# Fitting an antibody to an HPr domain

How does an antibody grip a surface where exposed strand backbone and hydrophobic side chains lie beside charged helices? It must cover the nonpolar parts without leaving polar groups stripped of both water and partners. This is the problem posed by our target, an HPr domain-containing protein from Bacillaceae.

Target sequence: MKTYFMIQEKIKPAWIQEMVIKANEFEKCQIYLECNALRINAKSQLSMSLLNGMQGVCCVSAHGENSRTAVDALRSLGTKVLN

Starting antibody Fv: VH: QVQLVQSGAEVKKPGSSVKVSCKASGGSISKFIVGWVRQAPGQGLEWVGSVTPKNGNTNYARKFQGRVTITADKSSNIAYMELTSLRFEDTAVYYCARPYITYEGKYIEFYIPAMDVWGQGTTVTVSS VL: QSALTQPPSASGSPGQSVTISCTGTYNDVGYDDYVSWYQQHAGKVPKLMIFEDDQRPSGVPDRFSGSKSGNTASLTVSGLQAEDEADYYCSSDGDDPFTIVFGGGTKLTVL

A model of the two together, with the target as the first chain:
Amino acid sequence: MKTYFMIQEKIKPAWIQEMVIKANEFEKCQIYLECNALRINAKSQLSMSLLNGMQGVCCVSAHGENSRTAVDALRSLGTKVLN
Amino acid sequence: QVQLVQSGAEVKKPGSSVKVSCKASGGSISKFIVGWVRQAPGQGLEWVGSVTPKNGNTNYARKFQGRVTITADKSSNIAYMELTSLRFEDTAVYYCARPYITYEGKYIEFYIPAMDVWGQGTTVTVSS
Amino acid sequence: QSALTQPPSASGSPGQSVTISCTGTYNDVGYDDYVSWYQQHAGKVPKLMIFEDDQRPSGVPDRFSGSKSGNTASLTVSGLQAEDEADYYCSSDGDDPFTIVFGGGTKLTVL
């Protein structure tokens, strides 16, 4: 299950934190971000901090149980937290 | 609304190269991915590759690796696709296209790999 | 190497329903990837008809519907009209980021 987002401006740390928390709600699902050839574990706060200072395209991918729900939840949360 | 207008038809010899332009209006190309699709006469659609104008990153279909270069000039709002070492089978209509945007915000835009806005196409004919 | 297989042709009479299939071969073209459908009239640019398996862009009539089960996506055109005569292509995301794979296309004829 995949979706894509474009980082237009610097991402806030709160966005990263909320996305990590949400990703960890999906215990039987592997969730990764692929950004500029980096594969980032969406459940790892440390790995997700690599998004700091990034611009361009990221691909959110989920594999396992409820992968469609996981991707949809991350997409929905991501749009709200940046406000 | 974003519109994509492409350069005119070209006739090329085998072994030469072609560079097709795609000018955006109604929006900045730095806000989206520009994709390239071709269609040989009587054939189906074929993905060539894409560029992310924001940072210059590209992704090329494996068939075109080593022969295609896709670029963007943000200041002119034009994307380009260059195909080298042309062969007879490269005769096709070449389209630029923009993906469907599911959410557009100041900091982040979400989109899918589905082409929503298409250029009018550029016919490239490779003949001796 | 991903491939999407469509029947080369389909036909129906005005007012009937026609279903066009799109099946992955040899590989799952990305796990649980979304499928899109395009309509292309002769000499025209492709038009996006369905995205995310079953969603319609604004302006696409609800007689066009999409579904997916397993590795097979389906486009159904109900209430068939003469203007529906066109080529139809399915597509999905490829193995590499933002690399689109197209099906071979289906020529729909309205009898």

All structures and binding effects here are inferred by computation, not observed in experiments. H: and L: mark the antibody's heavy and light chains, each numbered sequentially; unprefixed residues belong to the target. Each mutant is built from, and compared with, the best design so far, called the reference.

## 1. CDR-H2 and CDR-H3

What happens when H:K54F + H:Y111F + H:P113L makes two loops more hydrophobic?

Result: The modelled interaction gets much stronger, and this mutant becomes the reference. H:K54 hydrogen-bonds to the Q8 backbone and lies against Q8 and Q55. Phenylalanine gives up that bond but covers M6 and G56 as well, plausibly burying more surface. H:F111 contacts R75 in this model instead of the Y4–M6 strand and V57, while H:L113 only grazes T3 and Y4, where proline packed against Y4. No single edit can take the credit.

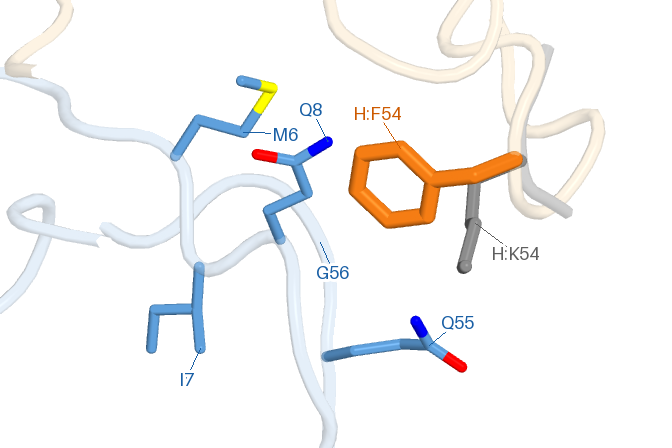
H:K54F near M6, Q8, Q55 and G56, with the old side chain gray, the new one orange and target residues blue. Only one of the repeated predictions is pictured each time, with dashes for its possible hydrogen bonds; the text counts only contacts that most of the models share.

## 2. CDR-H3 and CDR-L2

How does the interface take the rearranged charges of H:K106S + H:I108E + L:E52K?

Result: This combination is expected to reduce affinity sharply, and the pose shifts. H:E108 trades contacts with V81 and N83 for salt bridges to R75 and K80. H:S106 loses the backbone bond to N83, and L:K52 loses glutamate's salt bridge to R75. New ion pairs apparently do not make up for the losses.

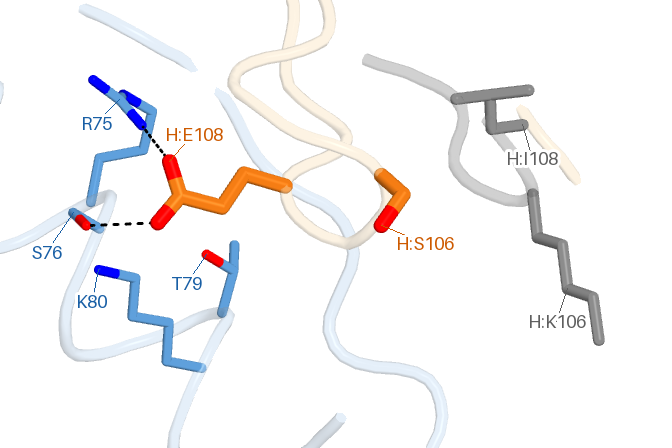
H:I108E and H:K106S with R75, S76, T79 and K80.

## 3. Position 102 in CDR-H3

What follows when H:T102I replaces a small polar side chain with a larger nonpolar one?

Result: The modelled interaction gets stronger, so the edit is carried forward. Threonine has no consistent target contact, whereas isoleucine rests against R75. Arginine has a hydrocarbon stem beneath its charged tip, which may explain why it suits a nonpolar neighbour.

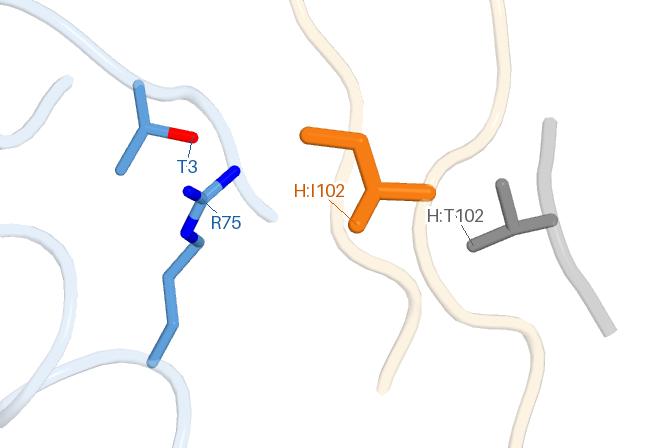
H:T102I with T3 and R75.

## 4. Position 52 in CDR-L2

Can an amide stand in for a carboxylate in L:E52Q?

Result: The edit is expected to reduce affinity, and the reference stays. Glutamate forms a salt bridge with R75; glutamine merely brushes R68 and R75. Their shapes are similar, so the charge probably matters, consistent with the lysine in mutant 2.

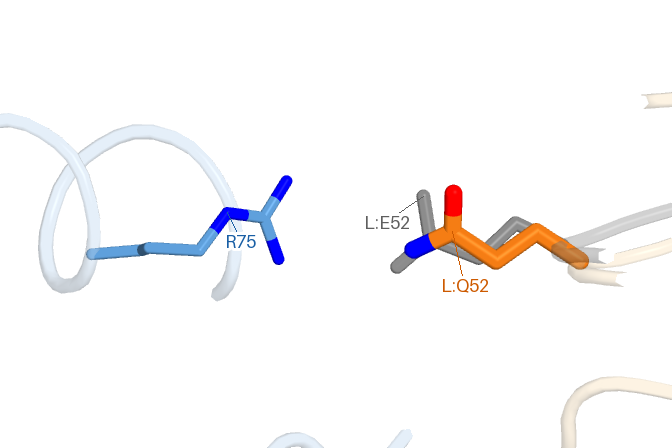
L:E52Q beside R75.

## 5. Position 33 in CDR-H1

Does moving a side-chain branch with H:I33L matter?

Result: The modelled interaction gets weaker. Isoleucine's faint contact with V57 disappears, and H:I108 loses I7, although L:F98 gains C59. Such a marginal position may act indirectly, by supporting neighbouring loops.

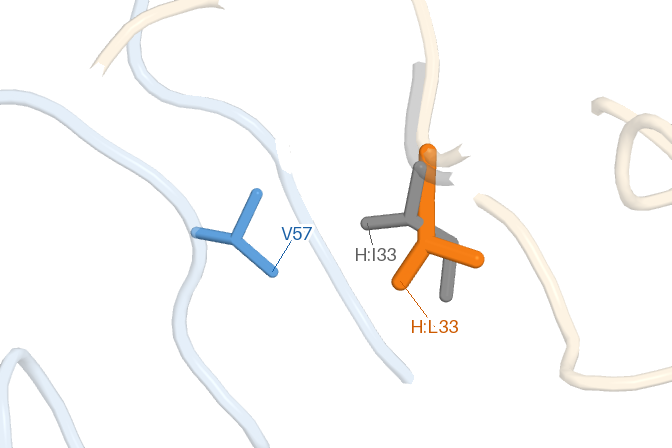
H:I33L near V57.

## 6. Position 113 in CDR-H3

What does a large aromatic ring do in H:L113W?

Result: A large reduction in affinity is expected. Both side chains pack against Y4, but with tryptophan H:F111 loses its backbone bond to T3 and H:I108 loses I7. Despite new contacts elsewhere, the bulk probably disturbs how CDR-H3 lies along the strand.

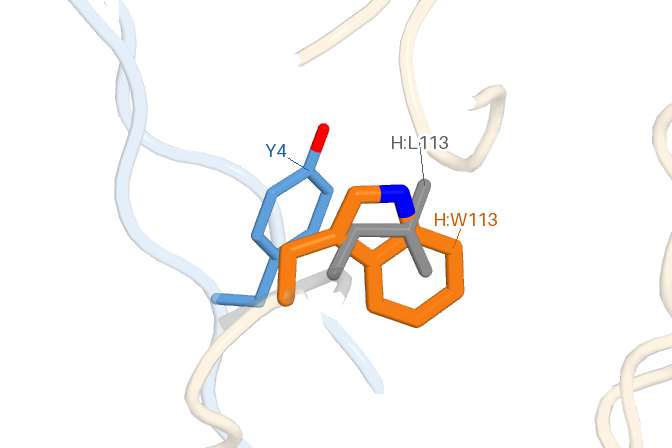
H:L113W beside Y4.

## 7. Position 108 in CDR-H3

How does the smaller, more polar side chain of H:I108T fare?

Result: The modelled interaction weakens. Isoleucine packs against F5, I7 and L82; threonine keeps F5 and L82 but loses I7. New backbone hydrogen bonds from H:T108 and H:Y107 to N83 seem not to repay the poorer filling of this hydrophobic patch.

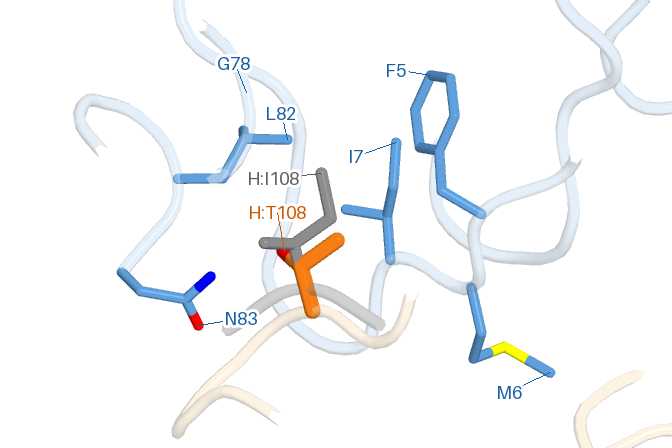
H:I108T with F5, I7, L82 and N83.

## 8. CDR-H3 and CDR-L2

What comes of removing two rings and reversing a charge with H:Y107I + H:F110T + L:D53R?

Result: The modelled interaction gets much weaker, and no reliable pose emerges. In the reference, H:Y107 pairs its backbone with Q8 and touches E9, H:F110 covers F5, R75, G78 and T79, and L:D53 forms a salt bridge with R68. Lost packing and repulsion between arginines are plausible causes, but this mutant cannot separate them.

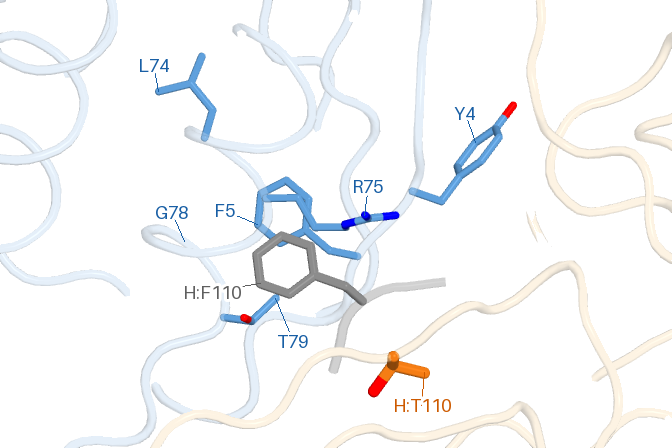
H:F110T with F5, R75, G78 and T79.

## 9. CDR-H2, CDR-H3 and CDR-L3

What happens when three side chains shrink in H:N55S + H:L113S + L:F98L?

Result: These edits are expected to reduce affinity greatly. H:S55 loses a slight contact with N36 and H:S113 no longer packs against Y4, while L:L98 retains phenylalanine's contacts with Y4 and V57. The pose shifts, and H:Y107 loses its backbone pairing with Q8. The serines are the likelier culprits, though neither is isolated.

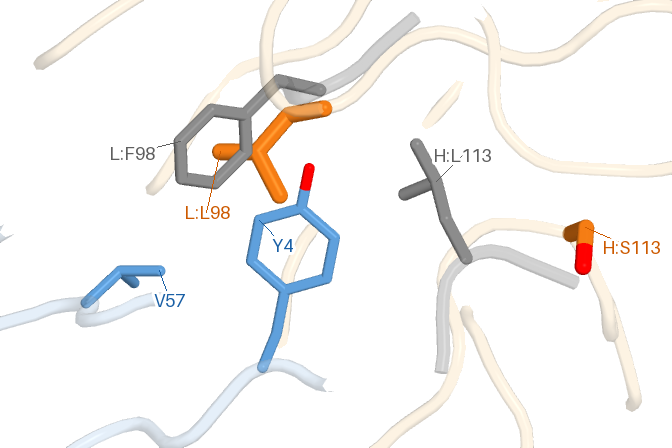
L:F98L and H:L113S with Y4 and V57.

## 10. Position 30 in CDR-H1

What does one extra methyl group do in H:S30T?

Result: Predicted affinity is essentially unchanged, and the reference stays. Serine skims M6, and threonine skims M6 and Q8, while H:F111 loses contact with F5. The position seems too peripheral for this small change to count.

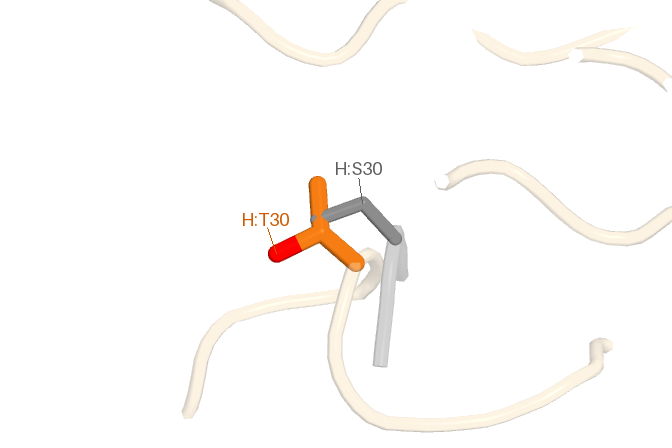
H:S30T, with no target residue close enough to draw.

## 11. Position 34 in CDR-L1

How does exchanging a ring for a flexible amide in L:Y34Q turn out?

Result: The edit is expected to enhance affinity, and the mutant becomes the reference. Tyrosine packs against M1 and R68. Glutamine gives up R68, keeps M1 and hydrogen-bonds to the K2 backbone. L:D32 also gains a hydrogen bond to H63, and L:E52 reaches M1. The slimmer side chain may let the light chain settle around the target's N-terminus.

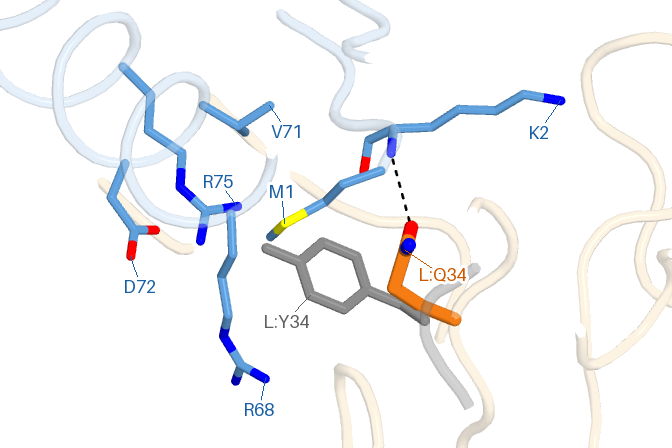
L:Y34Q with M1, K2 and R68.

## 12. Position 107 in CDR-H3

What does H:Y107I do on its own?

Result: The modelled interaction stays about as strong, and the edit is not kept. Isoleucine preserves the Q8 backbone pairing and E9 contact and adds L82 and N83, while L:D32 loses its bond to H63. The ring appears dispensable, which points to the other edits in mutant 8, although the reference has since changed.

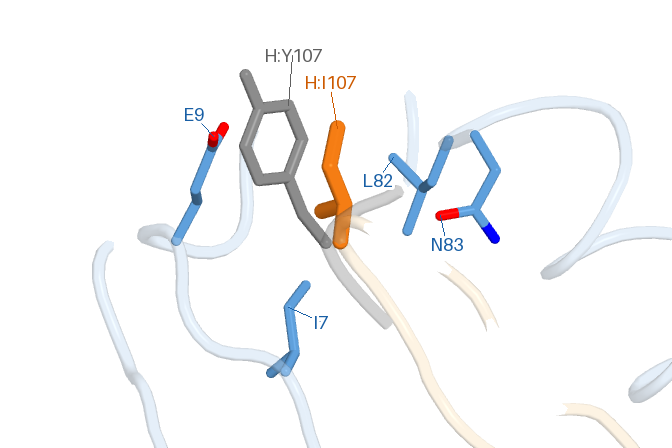
H:Y107I with I7, E9, L82 and N83.

## 13. CDR-H3 and CDR-L1

Where does H:Y103F + H:F110D + L:D33W leave the interface?

Result: The modelled interaction becomes far weaker. H:F103 loses tyrosine's contacts with R75, S76 and T79. H:D110 forms a salt bridge with R75 but gives up F5 and G78. Neither residue at L:33 holds a target contact. Lost packing may outweigh the ion pair, but any of the edits could contribute.

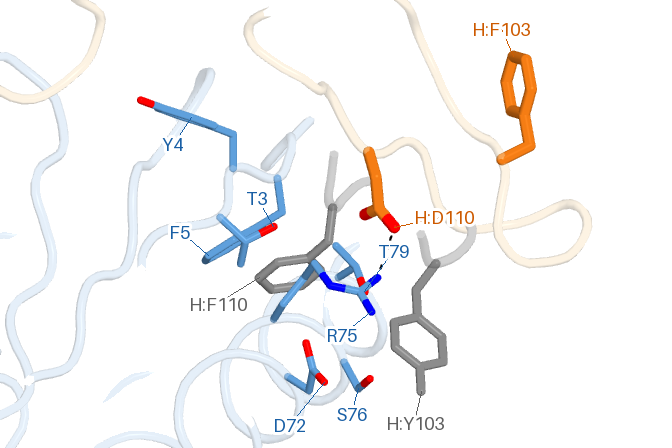
H:F110D and H:Y103F with F5, R75, S76 and T79.

## 14. Position 33 in CDR-L1

What is the effect of neutralising an aspartate with L:D33Q?

Result: Affinity is expected to fall steeply, with no dependable pose. The aspartate has no lasting target contact, so contacts do not explain this. It may hold the loop in shape, in which case its loss could also have hurt mutant 13.

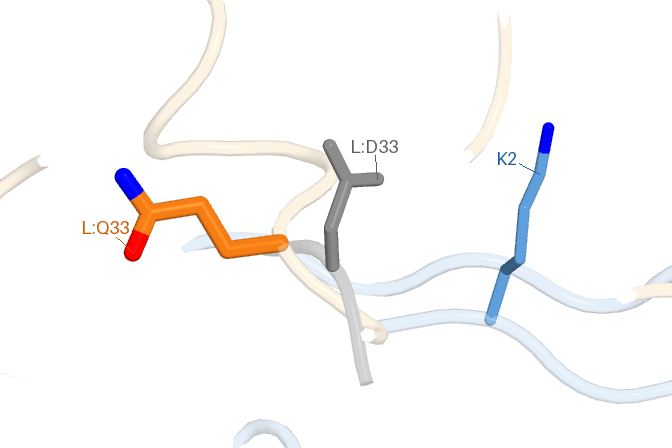
L:D33Q near K2.

## 15. Position 55 in CDR-H2

What happens when H:N55A trims an amide to a methyl group?

Result: The modelled interaction gets much weaker. Asparagine only grazes G56, and alanine grazes Q55 and G56, yet the pose shifts and H:I102 and H:Y103 both leave R75. Asparagine often stabilises turns, and such a role would also fit the serine in mutant 9.

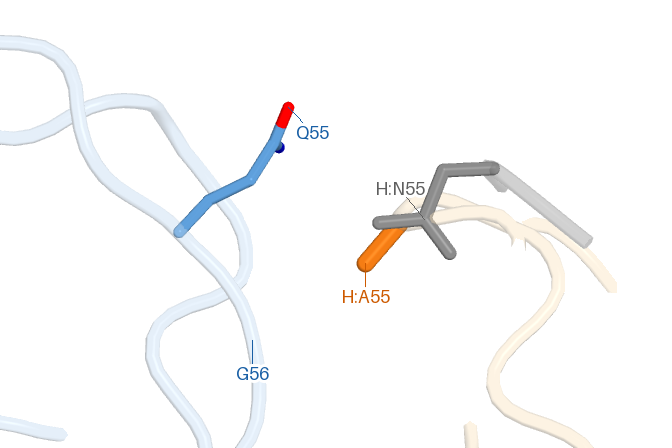
H:N55A with Q55 and G56.

## 16. Position 31 in CDR-L1

Can a branched aliphatic side chain replace tyrosine in L:Y31I?

Result: The edit is expected to reduce affinity substantially. Tyrosine lies against G64 and hydrogen-bonds to its backbone; isoleucine does neither. The pose moves, again separating H:I102 and H:Y103 from R75, which suggests that this outlying contact helps orient the antibody.

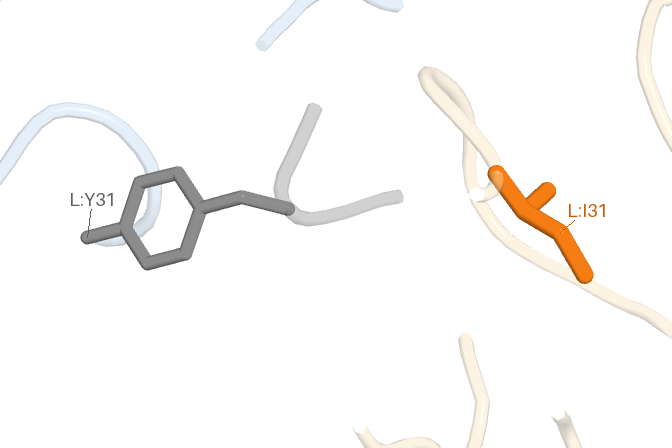
L:Y31I, with no target residue close enough to draw.

## 17. CDR-H1, CDR-H3 and CDR-L1

How do the conservative edits H:S30A + H:L113M + L:D32N add up?

Result: Together they make the modelled interaction much weaker. H:A30 remains marginal, and H:M113 still packs against Y4. L:N32, however, loses aspartate's backbone pairing with M1 and its bond to H63, and the pose shifts. That makes L:D32N the leading suspect, without isolating it.

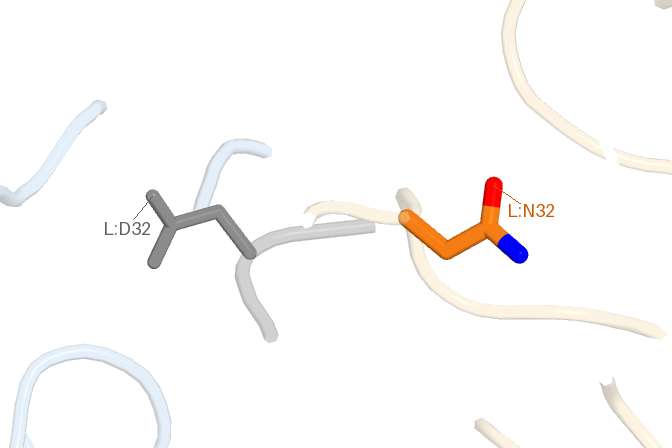
L:D32N, with no target residue close enough to draw.

## What this target wants

The best design is mutant 11, carrying H:K54F + H:T102I + H:Y111F + H:P113L + L:Y34Q. Its interface is confidently modelled, and its predicted binding is far stronger than that of the start.

Final sequence: VH: QVQLVQSGAEVKKPGSSVKVSCKASGGSISKFIVGWVRQAPGQGLEWVGSVTPFNGNTNYARKFQGRVTITADKSSNIAYMELTSLRFEDTAVYYCARPYIIYEGKYIEFFILAMDVWGQGTTVTVSS VL: QSALTQPPSASGSPGQSVTISCTGTYNDVGYDDQVSWYQQHAGKVPKLMIFEDDQRPSGVPDRFSGSKSGNTASLTVSGLQAEDEADYYCSSDGDDPFTIVFGGGTKLTVL

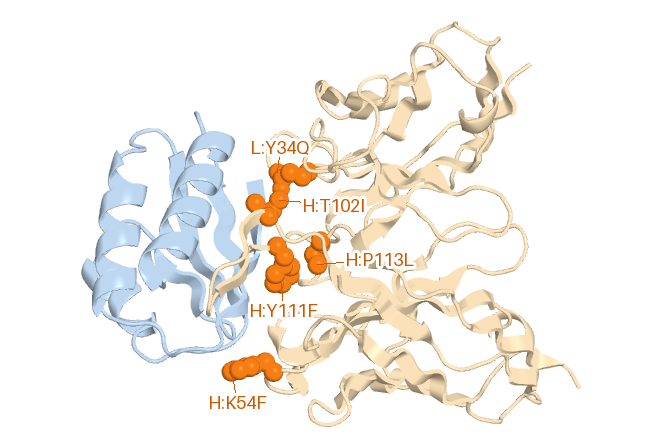
The final complex, with the target pale blue, the binder pale orange and side chains that differ from the start as orange spheres.

The predictions favor a CDR-H3 that pairs its backbone with the target's first strand: H:Y107 with Q8, H:E109 with M6 and, in this final model, H:F111 with Y4. Around it they favor fitted hydrophobic side chains: H:I108 against F5, I7, W15 and L82, H:F110 against F5 and G78, H:L113 and L:F98 against Y4, and H:F54 over M6 and G56.

R75 is best served by both packing, from H:I102, H:Y103 and H:F110, and a negative charge, from L:E52. L:D54 supplies an acid for R68. Nearby, the models favor hydrogen-bonding side chains: L:Y31 for G64, L:D32 for H63 and L:Q34 for K2.

They argue against polar residues at H:108, tryptophan at H:113, removing the charge at L:52 and trading hydrophobic packing for salt bridges. They also favor keeping H:I33, H:N55 and L:D33, which make little or no contact but may hold their loops in place.